# A nanobody interface with a uracil-DNA glycosylase-like protein

The target was a uracil-DNA glycosylase-like domain-containing protein from Bacillota.

Target sequence: MLVGFDPITSKEPYVLILGSMPSITSLEKQEYYGFAHNHFWKFMANIFAMPTDTYEQKKAIIRKRHLALWDVIHSCEREGSLDSAIRKERVNDIAGFIQKHTTIRLVICNGKKSYELYQKHFQNLGVSCVYLGSTSNANRSIKENILYEQWKQTLWEALGYGNKTM

Starting nanobody (VHH), numbered sequentially along the chain: EVQLLESGGGEVQPGGSLRLSCAASGFTFSKYTMSWYRQAPGKQREWVSVIGLNGWTLYAESVKGRFTISRDNAKNTLYLQMSSLRAEDTAVYYCTSHRFDDDDPDLLEEYWGQGTLVTVKP

The predicted pose of the binder on its target:
């Protein structure tokens, strides 16, 4: 039985980012997206211009940028790290989290499995939901450069960015 | 006063090489994500490459393997090494920088240079 992580959240999250279930490496390290070849933290670092040399710095991005980070799956059985190997999943109380954090205006599902589970269990919560291609390097369905621009555009729009300092 | 000054553009034959530089001033260079964009005549501006604070790089598919982005924080300079140039690389190349204010996380600070023209002759 594998058990996922508790959420990381800013004080007033605008965007909730949901994976499906942490990889084996992430569980071993006890860090969200702990596998070095997962693109998530490279994207966050570049999108938000913040350092990611330590896990505390990675968590600081979530806390300072009006984000919350969690997974749809609370616990499951799985051999390996592939989403296709997930069995007997129990989901986290995402509905309760969204009700508690009323500032959330967008849910981003990091990958198709996350999105499918979210739609299955949490339809009609009154918050917009989109999925983006998974940041896992196992994702071969979209080129990394296109994925980066999709994550950047989605996050910048949802967080209300667009002003220039001059 | 913030300035981003591109240089190194010019005319080159197909298969040739150029190195673009972007000299930055007026901000703490090491705190910014740096990017290159380009715009060909009659085309929409497109992203070329980005390099973050940790030195992590990403490239547009059309330039991957041919272009190398780098930064020298001691010299406040961003570079783009361009190799195996093709006619479709002809464009004005722009240096850009962005970060978010430490005190106001909703405030995007984004700066753009004036651009430098790269022409790949037929």
């Amino acid at each position: 039985m594998l058990v996922g992580f508790d959420p990381i959240t800013s004080k007033e999250p605008y965007v909730l980012i949901l994976g499906s279930m942490p990889s084996i490496t992430s569980l071993e390290k006890q860090e969200y997206y702990g596998f070095a070849h997962n693109h998530f933290w490279k994207f966050m670092a570049n999108i938000f211009a913040m350092p990611t040399d330590t896990y505390e710095q990675k968590k600081a991005i979530i806390r300072k940028r009006h984000l919350a980070l969690w997974d749809v799956i609370h616990s499951c059985e799985r051999e390996g790290s592939l989403d296709s190997a997930i069995r007997k999943e129990r989901v986290n109380d995402i509905a309760g989290f969204i009700q508690k954090h009323t500032t959330i205006r967008l849910v981003i599902c990091n990958g198709k499995k996350s999105y499918e589970l979210y739609q299955k269990h949490f339809q009609n919560l009154g918050v917009s939901c989109v999925y983006l291609g998974s940041t896992s390097n196992a994702n071969r369905s979209i080129k990394e450069n296109i994925l980066y621009e999709q994550w950047k555009q989605t996050l910048w729009e949802a967080l209300g960015y667009g002003n220039k300092t001059m | 006063e913030v300035q981003l000054l591109e240089s190194g553009g010019g005319e080159v034959q197909p298969g040739g090489s150029l190195r673009l530089s972007c000299a930055a001033s007026g901000f703490t260079f090491s705190k910014y994500t740096m990017s290159w964009y380009r715009q060909a005549p009659g085309k929409q501006r497109e992203w070329v490459s980005v390099i973050g604070l940790n030195g992590w790089t990403l490239y547009a598919e059309s330039v991957k393997g041919r272009f190398t982005i780098s930064r020298d924080n001691a010299k406040n300079t961003l570079y783009l090494q361009m190799s195996s140039l093709r006619a479709e690389d002809t464009a004005v190349y722009y240096c850009t920088s962005h970060r978010f204010d430490d005190d106001d996380p909703d405030l995007l600070e984004e700066y753009w240079g004036q651009g430098t023209l790269v022409t790949v002759k037929p």

Binding was never measured, and all structures and outcomes described here are computational predictions.

## CDR2 and position 108 of CDR3

The first variant, I51L, altered a binder CDR2 residue that only grazed target N46. The substitution was predicted to be neutral, and the starting design was retained. Leucine made the same marginal contact, suggesting that neither isomer contributed much to the interface.

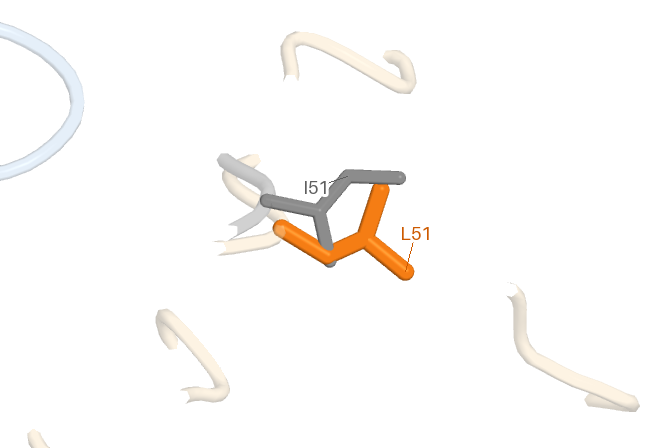
I51L, with no target residue near enough to draw; close-ups show the old side chain in gray, the new one in orange and target residues in blue. Only one of the repeated predictions is pictured each time, with dashes for its possible hydrogen bonds; the discussion ignores those that don't recur across predictions.

L53Y replaced a CDR2 leucine that rested against A49 and M50 in a target loop. Predicted binding was reduced. The variant could not be placed reliably on the target, so its contacts were uncertain, but the larger, more polar tyrosine may have fitted poorly against this loop.

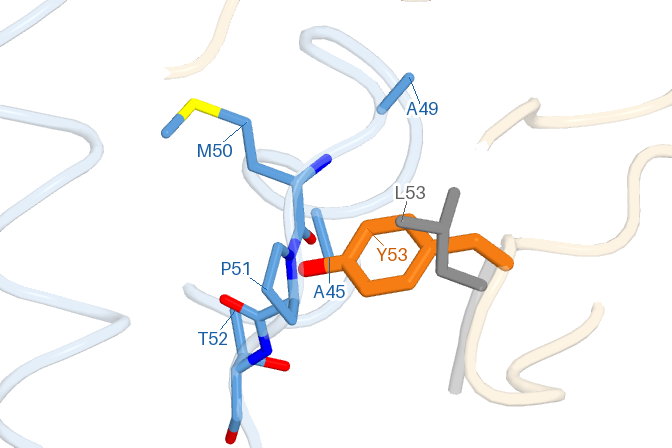
L53Y, superimposed on the earlier design's pose, with target A45, A49, M50, P51 and T52.

G52Q added a side chain to the adjacent CDR2 glycine, whose backbone formed a hydrogen bond with N46 in a target helix. This was predicted to be deleterious. No dependable binding geometry emerged; a backbone lying so close to the helix plausibly left little room for glutamine.

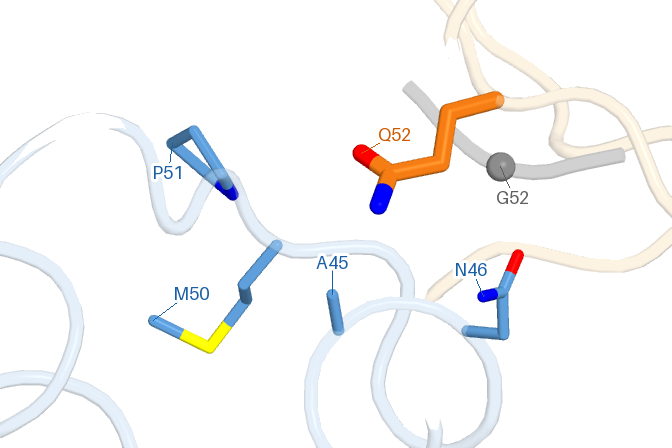
G52Q with target A45, N46, M50 and P51.

In CDR3, L108V shortened a leucine that lay against W156 on another target helix. The change was predicted to diminish binding, and the modelled complex became uncertain. Valine is also hydrophobic, so the likelier difficulty was its shorter reach toward the tryptophan ring.

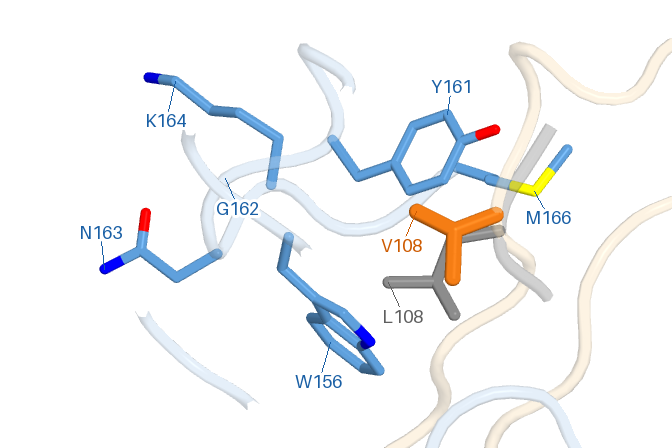
L108V with target W156, Y161, G162, N163, K164 and M166.

L53I exchanged the CDR2 leucine beside target A49 and M50 for its β-branched isomer. Predicted binding was improved, and this variant became the best design so far. I53 kept both contacts and also reached target P51, while binder W56 gained a contact with target A45. Moving the branch point probably let the side chain match the nonpolar loop more closely without adding bulk.

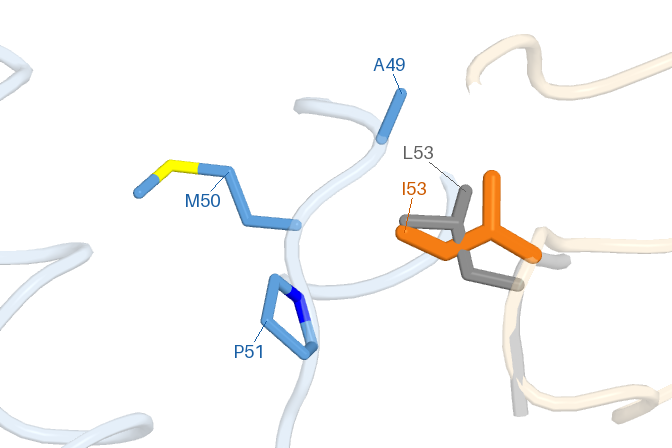
L53I with target A49, M50 and P51.

## Around the target helix bearing N46

On the L53I background, F100E put a carboxylate in place of a CDR3 ring that contacted target F48, R65 and Y161. The substitution was predicted to be strongly deleterious, and no reliable arrangement of the complex was found. Although glutamate could in principle pair with R65, losing the ring and placing a charge between aromatic residues probably cost more than such pairing could return.

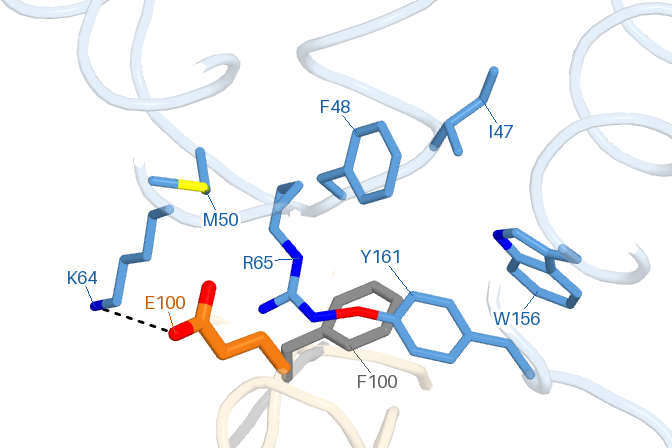
F100E with target residues including F48, R65, W156 and Y161.

H98Q changed a CDR3 histidine that hydrogen-bonded to the backbone of target N46 and I47 and leaned against target W156. Predicted binding was reduced relative to the best design so far. Q98 still touched W156, but the backbone bonds were gone. Glutamine can form hydrogen bonds, so the geometry of the rigid imidazole ring appeared to matter more than polarity alone.

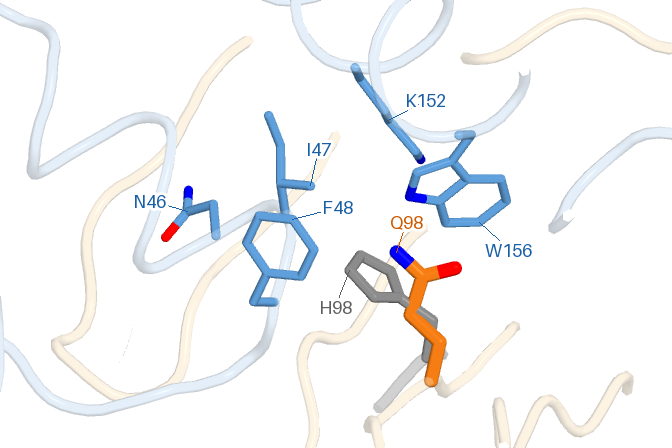
H98Q with target N46, I47, F48, K152 and W156.

V50I enlarged a CDR2 valine in contact with Y148 on a target helix. It was predicted to diminish binding sharply. The position of the nanobody became uncertain, leaving no contacts to interpret, although so large an effect from one added carbon suggested a space that valine already filled.

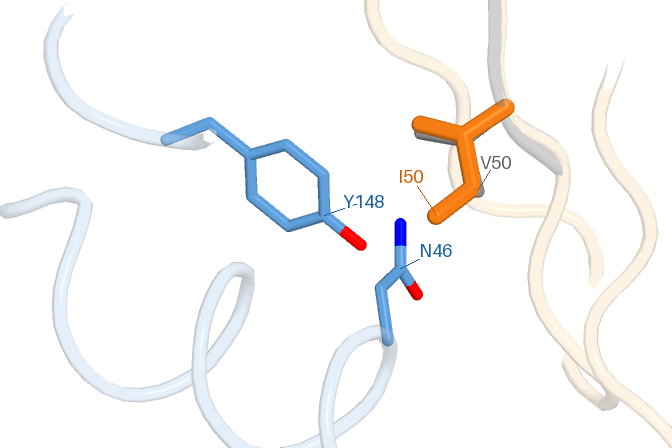
V50I, superimposed on the earlier design's pose, with target N46 and Y148.

I53P introduced proline where the CDR2 isoleucine met target A49, M50 and P51. This was predicted to be deleterious. P53 made no consistent contact, and binder W56 lost both its contact with target W41 and its backbone hydrogen bond to target N46. New contacts joined binder Y37, V50 and A60 to target E149, N46 and N145, respectively, but evidently did not compensate. Proline may have distorted CDR2 and shifted the nanobody.

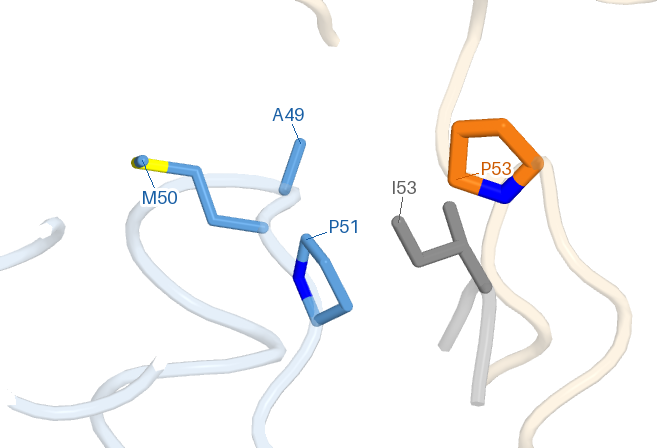
I53P with target A49, M50 and P51.

In CDR1, T33I replaced a threonine that sat against target N46 and hydrogen-bonded to its backbone. Predicted binding was greatly reduced, and the complex could not be modelled with confidence. Isoleucine retains the β-branch but has an ethyl group in place of the hydroxyl, so a lost hydrogen bond, crowding or both could have been responsible.

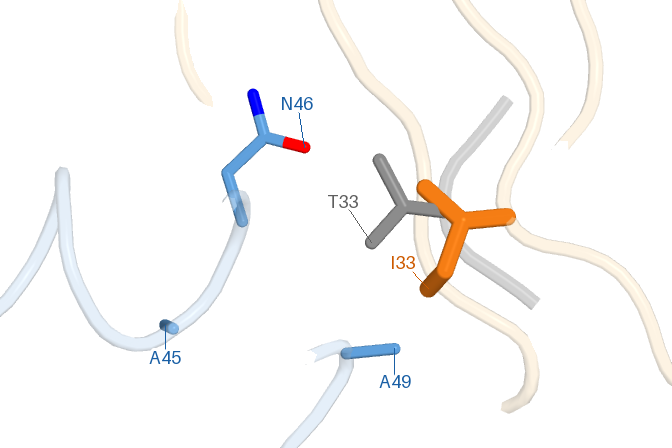
T33I with target A45, N46 and A49.

## CDR3 and the C-terminal region of the target

D106L removed the charge from a CDR3 residue that hydrogen-bonded to H66 in a target loop. The substitution was predicted to boost binding, making L53I/D106L the best design so far. L106 nestled among target Y14, H66, L159 and Y161, and a hydrogen bond appeared between the backbones of binder E110 and target K164. Covering this largely hydrophobic patch was probably worth more than the polar contact it replaced.

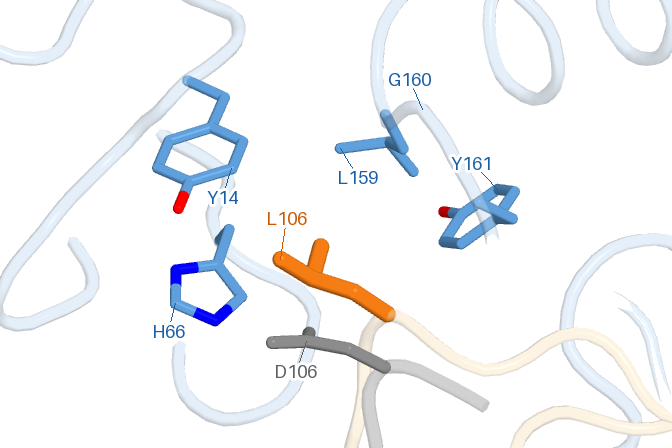
D106L with target Y14, H66, L159, G160 and Y161.

E110L altered the CDR3 glutamate whose backbone now bonded to target K164. It was predicted to be beneficial, and L53I/D106L/E110L was carried forward. L110 only brushed target W156 and K164, and the backbone bond was no longer seen, so the contacts did not explain the gain.

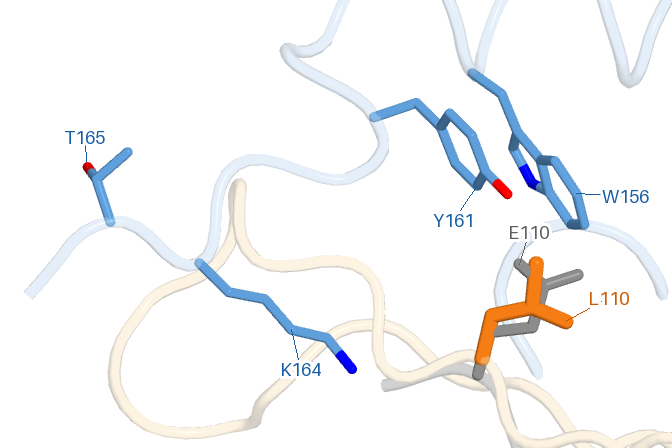
E110L with target W156, Y161, K164 and T165.

L108E made an acidic residue of the CDR3 leucine lying against target W156. Compared with the best design so far, predicted binding was severely reduced. E108 left W156, touching target Y161 and hydrogen-bonding to the backbone of target G162 instead. Binder F100 also lost W156, while binder T33 and H98 each lost an interaction with target N46. Binder F100 and P105 gained contacts with Y161, as did binder W47 with target Y148, apparently without making up the deficit. Together with L108V, this suggested that position 108 needed both nonpolar character and sufficient length.

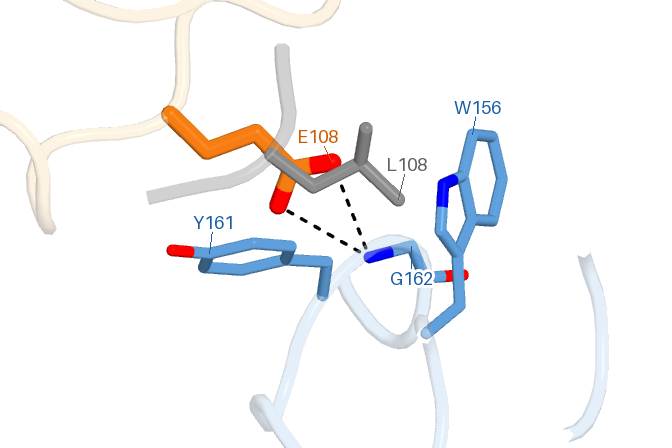
L108E with target W156, Y161 and G162.

## Binder positions 33 and 100

T33G removed the CDR1 side chain that touched target N46 and bonded to its backbone. The change was predicted to be highly deleterious, and it yielded no trustworthy placement of the nanobody. Because glycine cannot crowd the site, the simplest explanation shared with T33I was loss of the hydroxyl, although a requirement for the size and shape of threonine would also fit both.

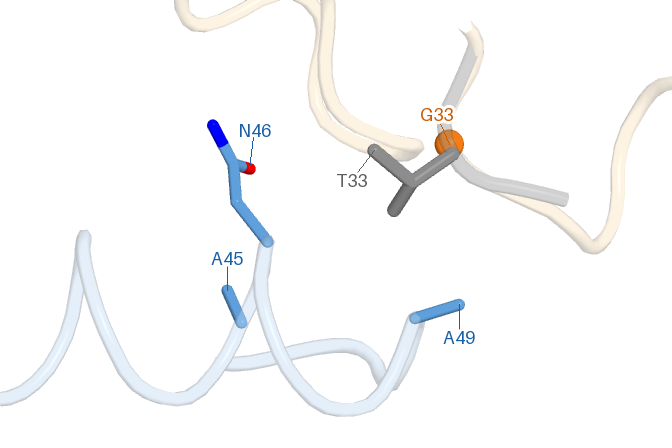
T33G, superimposed on the earlier design's pose, with target A45, N46 and A49.

F100V trimmed the CDR3 phenylalanine, which in the best design so far contacted target F48, R65 and W156 and hydrogen-bonded to R65 through its own backbone. This was predicted to diminish binding. V100 kept the interactions with F48 and R65 but touched target Y161 instead of W156. Binder D102 and P105 lost their backbone bonds to target K64 and R65, and binder L106 lost target L159, while binder N54 and R99 gained contacts with target M50 and A49. The ring may therefore have helped to seat the rest of CDR3. The larger penalty for glutamate, albeit on an earlier background, suggested that a small hydrophobic residue could partly fill this role.

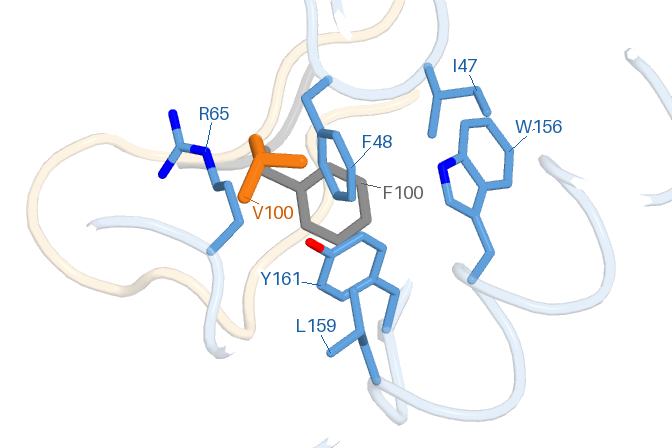
F100V with target I47, F48, R65, W156, L159 and Y161.

## The interface as a whole

The best design overall was L53I/D106L/E110L. Its predicted binding was greatly improved over that of the starting nanobody, and its interface was modelled with confidence.

Final sequence: EVQLLESGGGEVQPGGSLRLSCAASGFTFSKYTMSWYRQAPGKQREWVSVIGINGWTLYAESVKGRFTISRDNAKNTLYLQMSSLRAEDTAVYYCTSHRFDDDDPLLLELYWGQGTLVTVKP

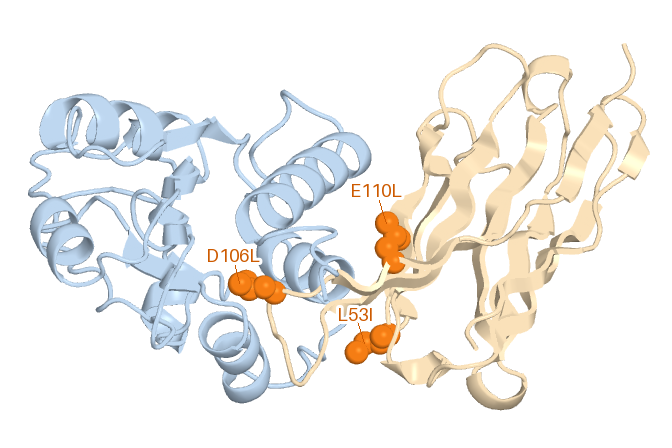
The final complex, with the target in pale blue, the binder in pale orange and side chains that differ from the start as orange spheres.

Around target N46 and I47, the predictions favored precisely placed polar groups on the binder: threonine at 33 and histidine at 98, both bonded to the target backbone. In CDR2 they favored a close steric fit, with glycine at 52, valine at 50 against target Y148, and isoleucine at 53 against target A49, M50 and P51. Binder Y37, W47, N54, W56 and L58 also contacted the target, but they were never substituted and their preferences remained untested.

In CDR3, the predictions favored sizeable hydrophobic side chains: phenylalanine at 100 against target F48, R65 and W156, leucine at 108 against W156, and leucine at 106 among target Y14, H66 and L159. Leucine was also preferred to glutamate at 110, for no clear structural reason.

The changes to avoid, on these predictions, were above all a negative charge at binder position 100 or 108, added bulk at 50 and loss of the threonine at 33. Smaller side chains at 100 or 108, glutamine at 52 or 98, and tyrosine or proline at 53 were also disfavored, though less severely.